The target is a ChsH2 C-terminal OB-fold domain-containing protein from Pseudomonadota. Its binding site combines a largely hydrophobic sheet surface, a strand open to backbone pairing, and loops bearing aromatic and charged residues.

Target sequence: MTETDPKTGPDEQFMAFLAQGRFMIQRGTLSGKHVFFPRVVAPGTGEDLEWVEASGIGVVHSTTVVRKRPPEPNFNVALVDLAEGPRMMSRVEGIDPAEVRIGMAVRARIIDGEDGPLVVFVPEATHDEAAAA

Starting minibinder, 75 residues: GREYSFEEIEREIEQAPFDPQIRIMFRKMLREERSAGPNGVEHTFASGKVMTFNRIEALALMKYFIDEYIEFNQQ

Co-folded model of the target and the binder:
Amino acid sequence: MTETDPKTGPDEQFMAFLAQGRFMIQRGTLSGKHVFFPRVVAPGTGEDLEWVEASGIGVVHSTTVVRKRPPEPNFNVALVDLAEGPRMMSRVEGIDPAEVRIGMAVRARIIDGEDGPLVVFVPEATHDEAAAA
Amino acid sequence: GREYSFEEIEREIEQAPFDPQIRIMFRKMLREERSAGPNGVEHTFASGKVMTFNRIEALALMKYFIDEYIEFNQQ
């Protein structure tokens, strides 16, 4: 994949970055406003976008626990507000799903999910345990 | 509310104009809800309000998230 292949859409570019271990988001070249979900041009203004490395810093906005029949582990899904502004759906790993709280500080990790590379989050104070998963 | 089947929600996930990351997340969430235990799904809203949903209600909740995500993404 080339950096500027005009036939490669923003979604494909994002997934290619993840496959390289890079969590990239876009930023308006005039406004500096960050954009996530990959787009051709900035929403509202139509300004050009550039790819930048996301900080990976976020805060849990809302959280869901899918409760399983013991001894099967519960599963978490969370909406996370990125420090740069955009909100994304993901999950918090490295902690009991029942312990995920709104307002919790989290940091992004890229994992190899069963359907491809994926951005997940871990508690900001979490050690490297979630990165090994 | 309306009752949704697993297959209907699966179709919604695959046909919606999602980015790859969110489609993967919705697929995983649906699979996990399919095997949910008797205590179902618990959601904590941004307000702090906590609600519990049984298996049927959890599919409706998932439809709500899909629709909200599409609406949010159209900004």

All structures and changes in binding are computed, and none has been checked by experiment. Each design adds one mutation to the reference, the best binder so far. Residues belong to the binder unless marked as the target's.

Problem: Loop residue A36 lightly brushes target V66, R67 and K68. What does A36S do?

Solution: Predicted affinity is about the same, so alanine stays. Serine only grazes target V66 and R67, apparently giving its hydroxyl little to do.

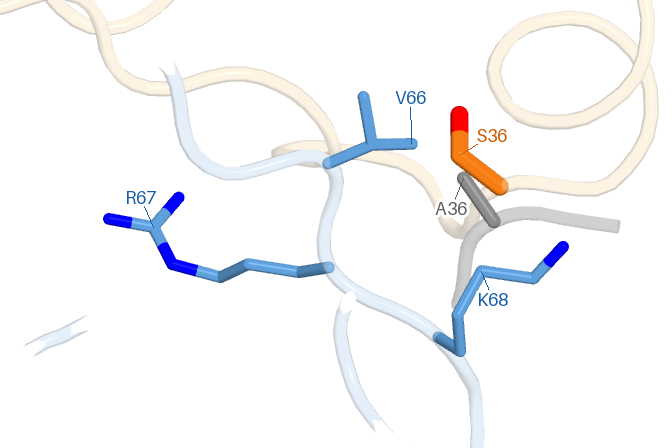
A36S near target V66, R67 and K68, with the old side chain gray, the new one orange and target residues blue. These views use one predicted model apiece and draw its polar contacts as dashes; the text counts only contacts that most of the models share.

Problem: In helix 2, Q21 lies against target M88, L118 and V119 and hydrogen-bonds to the V119 backbone. How does Q21M fare?

Solution: It is predicted to destabilize the complex greatly and is dropped. No reliable pose emerges, but methionine lacks glutamine's amide, suggesting that the hydrogen bond matters even among hydrophobic neighbors.

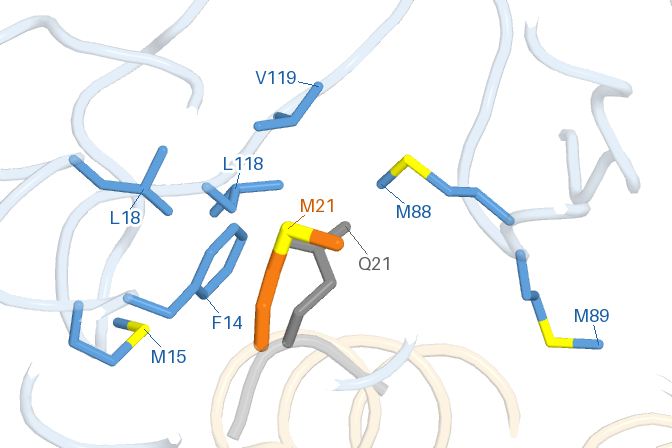
Q21M among target residues including M88, M89, L118 and V119.

Problem: T44, in strand 1, pairs its backbone with target T63. What follows from T44N?

Solution: Predicted affinity decreases sharply, and threonine remains. The binder cannot be placed with confidence. Beta-branched threonine favors strands, so asparagine may undermine the geometry needed for pairing.

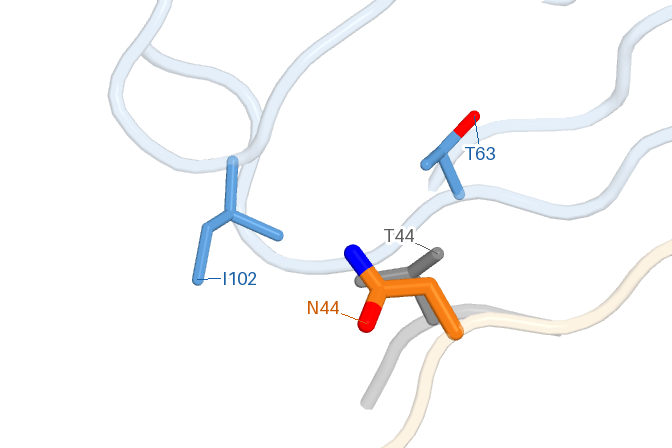
T44N laid onto the earlier design's pose, beside target T63 and I102.

Problem: Y69, in helix 3, rests against target F37. How does Y69L compare?

Solution: It is inferior by the score and is set aside. Leucine touches target F37, L79, R87, M88 and M89, while contacts elsewhere rearrange. These do not clearly explain the loss, though an aromatic ring may fit better.

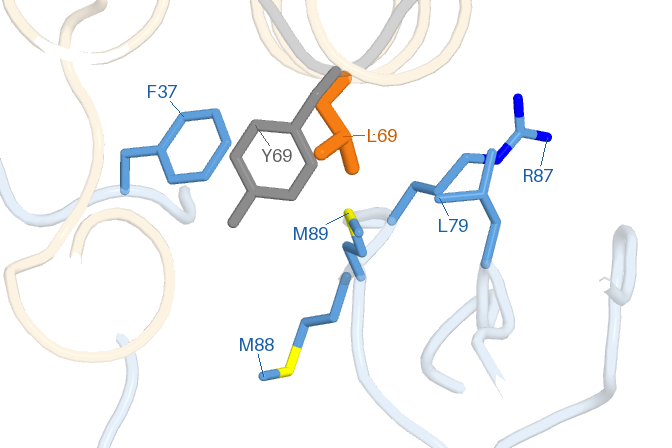
Y69L with target F37, L79, R87, M88 and M89, the old binder laid onto the new pose.

Problem: A36 sits at the fringe of target V66, R67 and K68. What if A36D adds a negative charge?

Solution: The mutation is computed to be unfavorable and is not kept. Aspartate just reaches target R69, and S35 loses its hydrogen bond to target K68. Since serine is tolerated, aspartate's charge or size may disturb the loop.

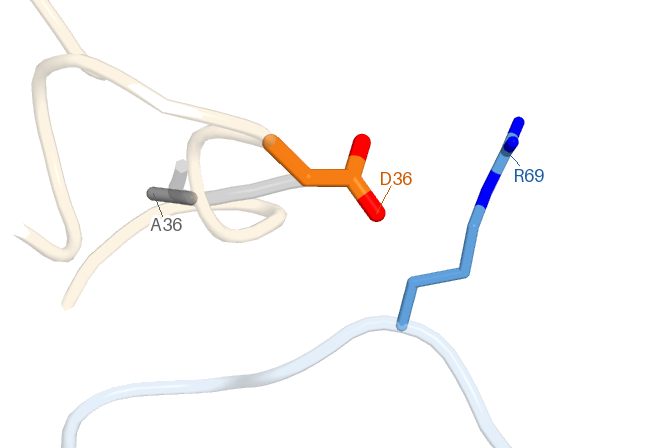
A36D near target R69, the old binder laid onto the new pose.

Problem: E33, in helix 2, leans on target V66. What happens with E33V?

Solution: Predicted affinity increases greatly, and this design becomes the reference. Valine only skims target V66, and F72 loses contact with target R87, so added packing is not the explanation. The benefit may come from removing a charge beside a hydrophobic surface.

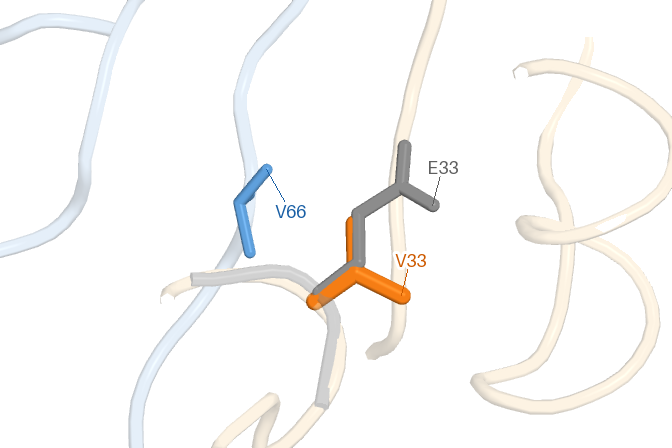
E33V beside target V66.

Problem: M29, also in helix 2, contacts target V77. What is the effect of M29K?

Solution: The design is far inferior by the score, so methionine stays. There is no dependable pose to inspect, but burying lysine's charge against the hydrophobic sheet would probably be costly.

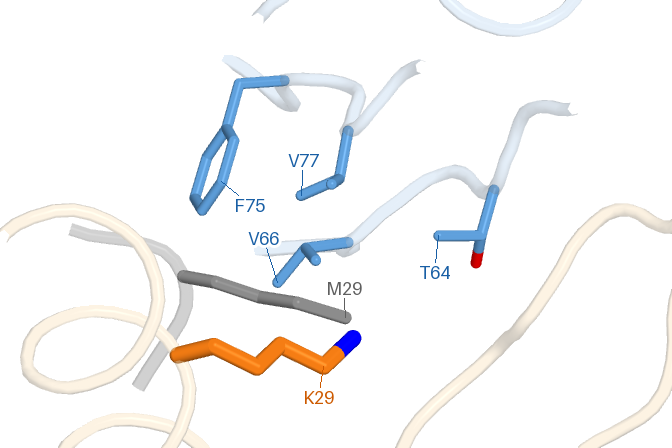
M29K with target T64, V66, F75 and V77.

Problem: Its neighbor K28 lies against target F75. Does K28L change anything?

Solution: Predicted affinity holds steady, and the reference stands. Leucine makes only glancing contact with target F75 and L118, suggesting that close packing here contributes little.

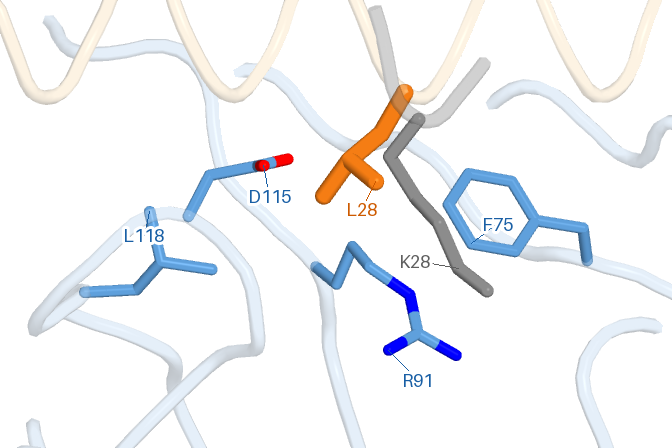
K28L with target F75, R91, D115 and L118.

Problem: The binder's loop residue P38 touches target R69. What comes of P38Q?

Solution: It is predicted to destabilize the complex, so proline is retained. Glutamine finds no lasting partner, G37 and N39 lose contacts with target R67, and R31 loses its salt bridge to target E114. Proline's rigidity may hold the loop in position.

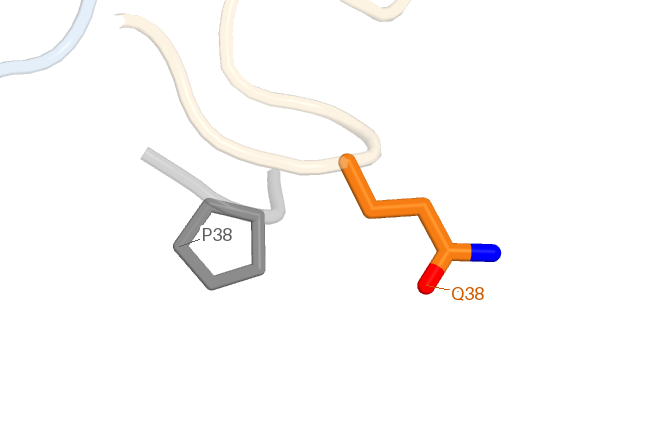
P38Q, the old binder laid onto the new pose, with no target residue close enough to draw.

Problem: R31, in helix 2, forms salt bridges with target E114 and D115. Where does R31Y rank?

Solution: Predicted affinity decreases, and arginine stays. Tyrosine has no steady contact, and G37, N39 and E42 lose contacts with target R67. A neutral ring probably cannot replace arginine's attraction to the acidic loop.

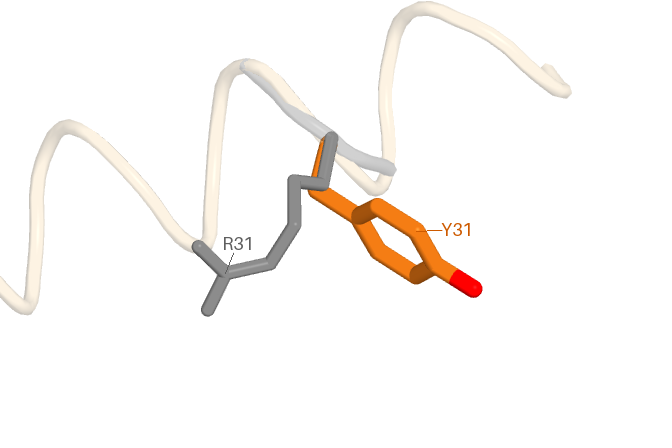
R31Y, the old binder laid onto the new pose, with no target residue near enough to show.

Problem: F65, in helix 3, presses on target M89. What does F65L bring?

Solution: It is computed to be favorable and joins E33V in the reference. Leucine still touches target M89, and P17, D19 and I22 gain contacts with target F37, P38 and F36, respectively, although N73 leaves target F37. The smaller side chain may let the neighboring surfaces settle together.

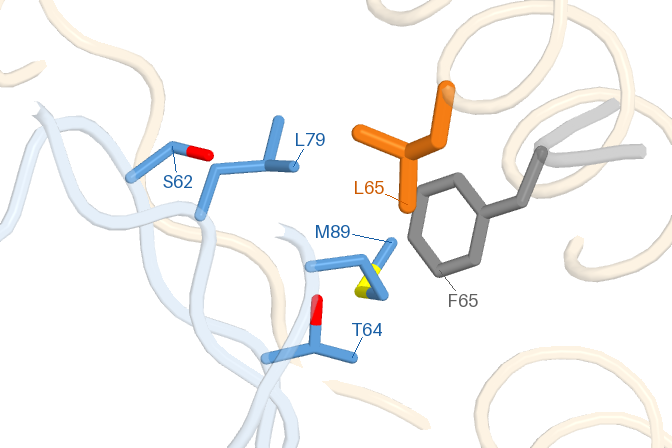
F65L with target S62, T64, L79 and M89.

Problem: N73, in helix 3, touches target F36 and R87 and hydrogen-bonds with target R39 and R87. How does N73H perform?

Solution: It is roughly level by the score and is not adopted. Histidine adds contact with target F37 and a hydrogen bond to the target F36 backbone. Lost links from R31 to target E114 and from Q75 to target K33 may offset these gains.

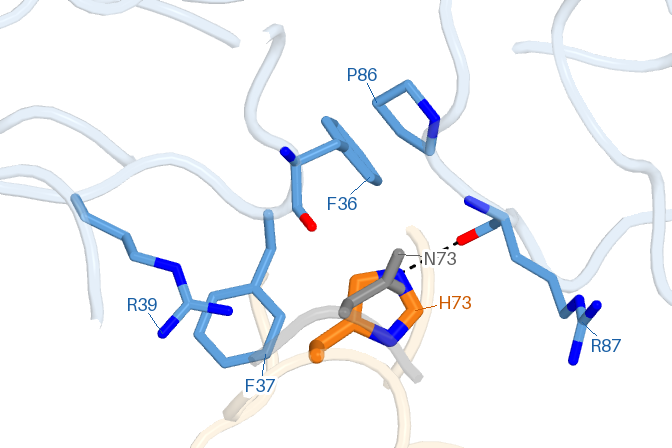
N73H with target F36, F37, R39, P86 and R87.

Problem: K28 still rests on target F75. What about K28M?

Solution: The mutation is computed to be neutral, leaving lysine in place. Methionine keeps the contact, presumably standing in for lysine's hydrocarbon stem.

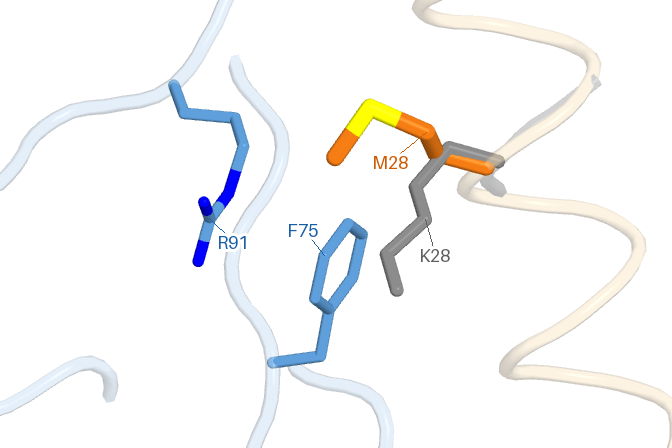
K28M beside target F75 and R91.

Problem: I22, in helix 2, sits against target F36 and M89. What happens when I22G removes its side chain?

Solution: The mutation is predicted to stabilize the complex and enters the reference. Glycine scarcely reaches target M89, and P17, D19 and N73 lose some packing. However, P20 gains target F14 and P38, and K28 forms a salt bridge with target D115. Less bulk may let the helix seat better, outweighing glycine's usual cost to helix stability.

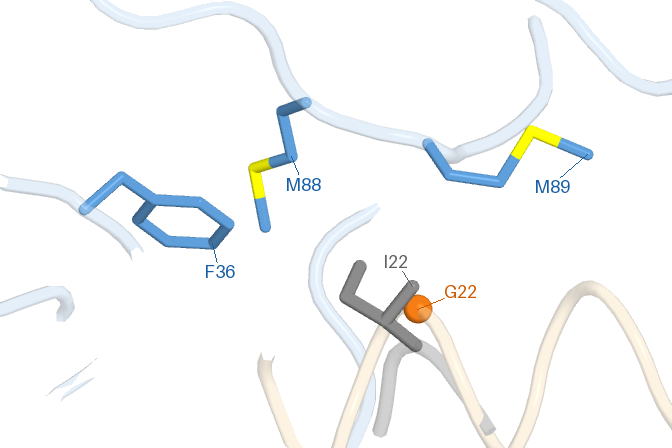
I22G with target F36, M88 and M89.

Problem: K28 now engages both target F75 and D115. How does K28I compare?

Solution: Predicted affinity is essentially unchanged, as is the reference. Isoleucine keeps the contact with target F75 but gives up the salt bridge, which therefore seems dispensable.

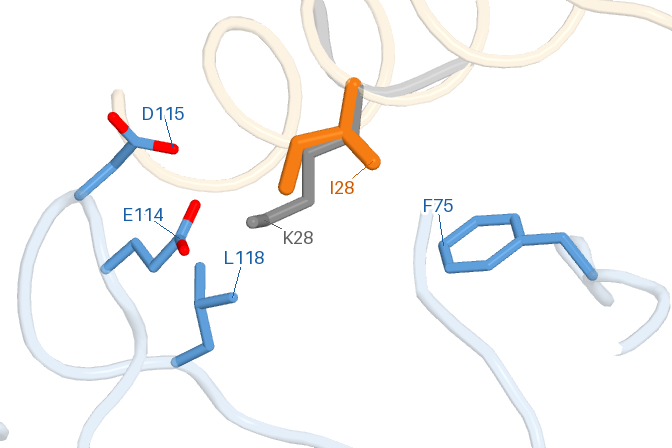
K28I with target F75, E114, D115 and L118.

Problem: P20, at the start of helix 2, contacts target D11, F14, M15 and P38. What does P20W do?

Solution: The two designs are about equal by the score, and proline stays. Tryptophan retains target M15 and makes a backbone hydrogen bond to target D11, perhaps compensating for the packing it loses.

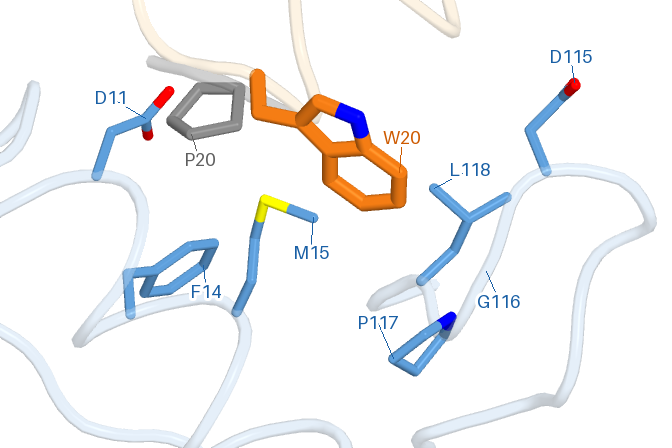
P20W among target residues including D11, F14, M15 and L118.

The best design carries E33V, F65L and I22G. It is far superior to the start by the score, and its interface is modelled with confidence.

Final sequence: GREYSFEEIEREIEQAPFDPQGRIMFRKMLREVRSAGPNGVEHTFASGKVMTFNRIEALALMKYLIDEYIEFNQQ

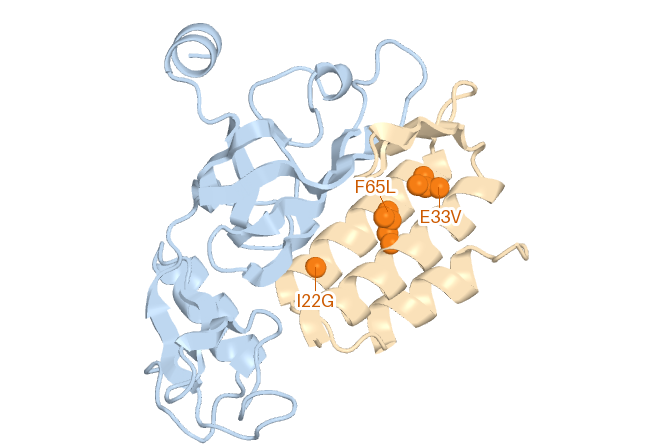
The final complex, with the target pale blue, the binder pale orange and side chains that differ from the start as orange spheres.

The predictions favor a binder that pairs its backbone with target T63, V65 and R67, supported by strand-forming T44 and rigid P38. Along helix 2, they favor an amide at Q21 to hydrogen-bond with the target backbone, a hydrophobic M29 over target V77, and a positive R31, although its salt bridges are absent from the final model. In helix 3, aromatic Y69 is preferred to leucine near target F37.

Smaller residues are favored at three positions: valine over glutamate at 33, leucine over phenylalanine at 65, and glycine over isoleucine at 22. Positions 20, 28 and 73 tolerate the replacements tried, without predicted gain. The models argue against lysine at 29, aspartate at 36, and trading away the amide at 21 or the shape-setting residues at 38 and 44.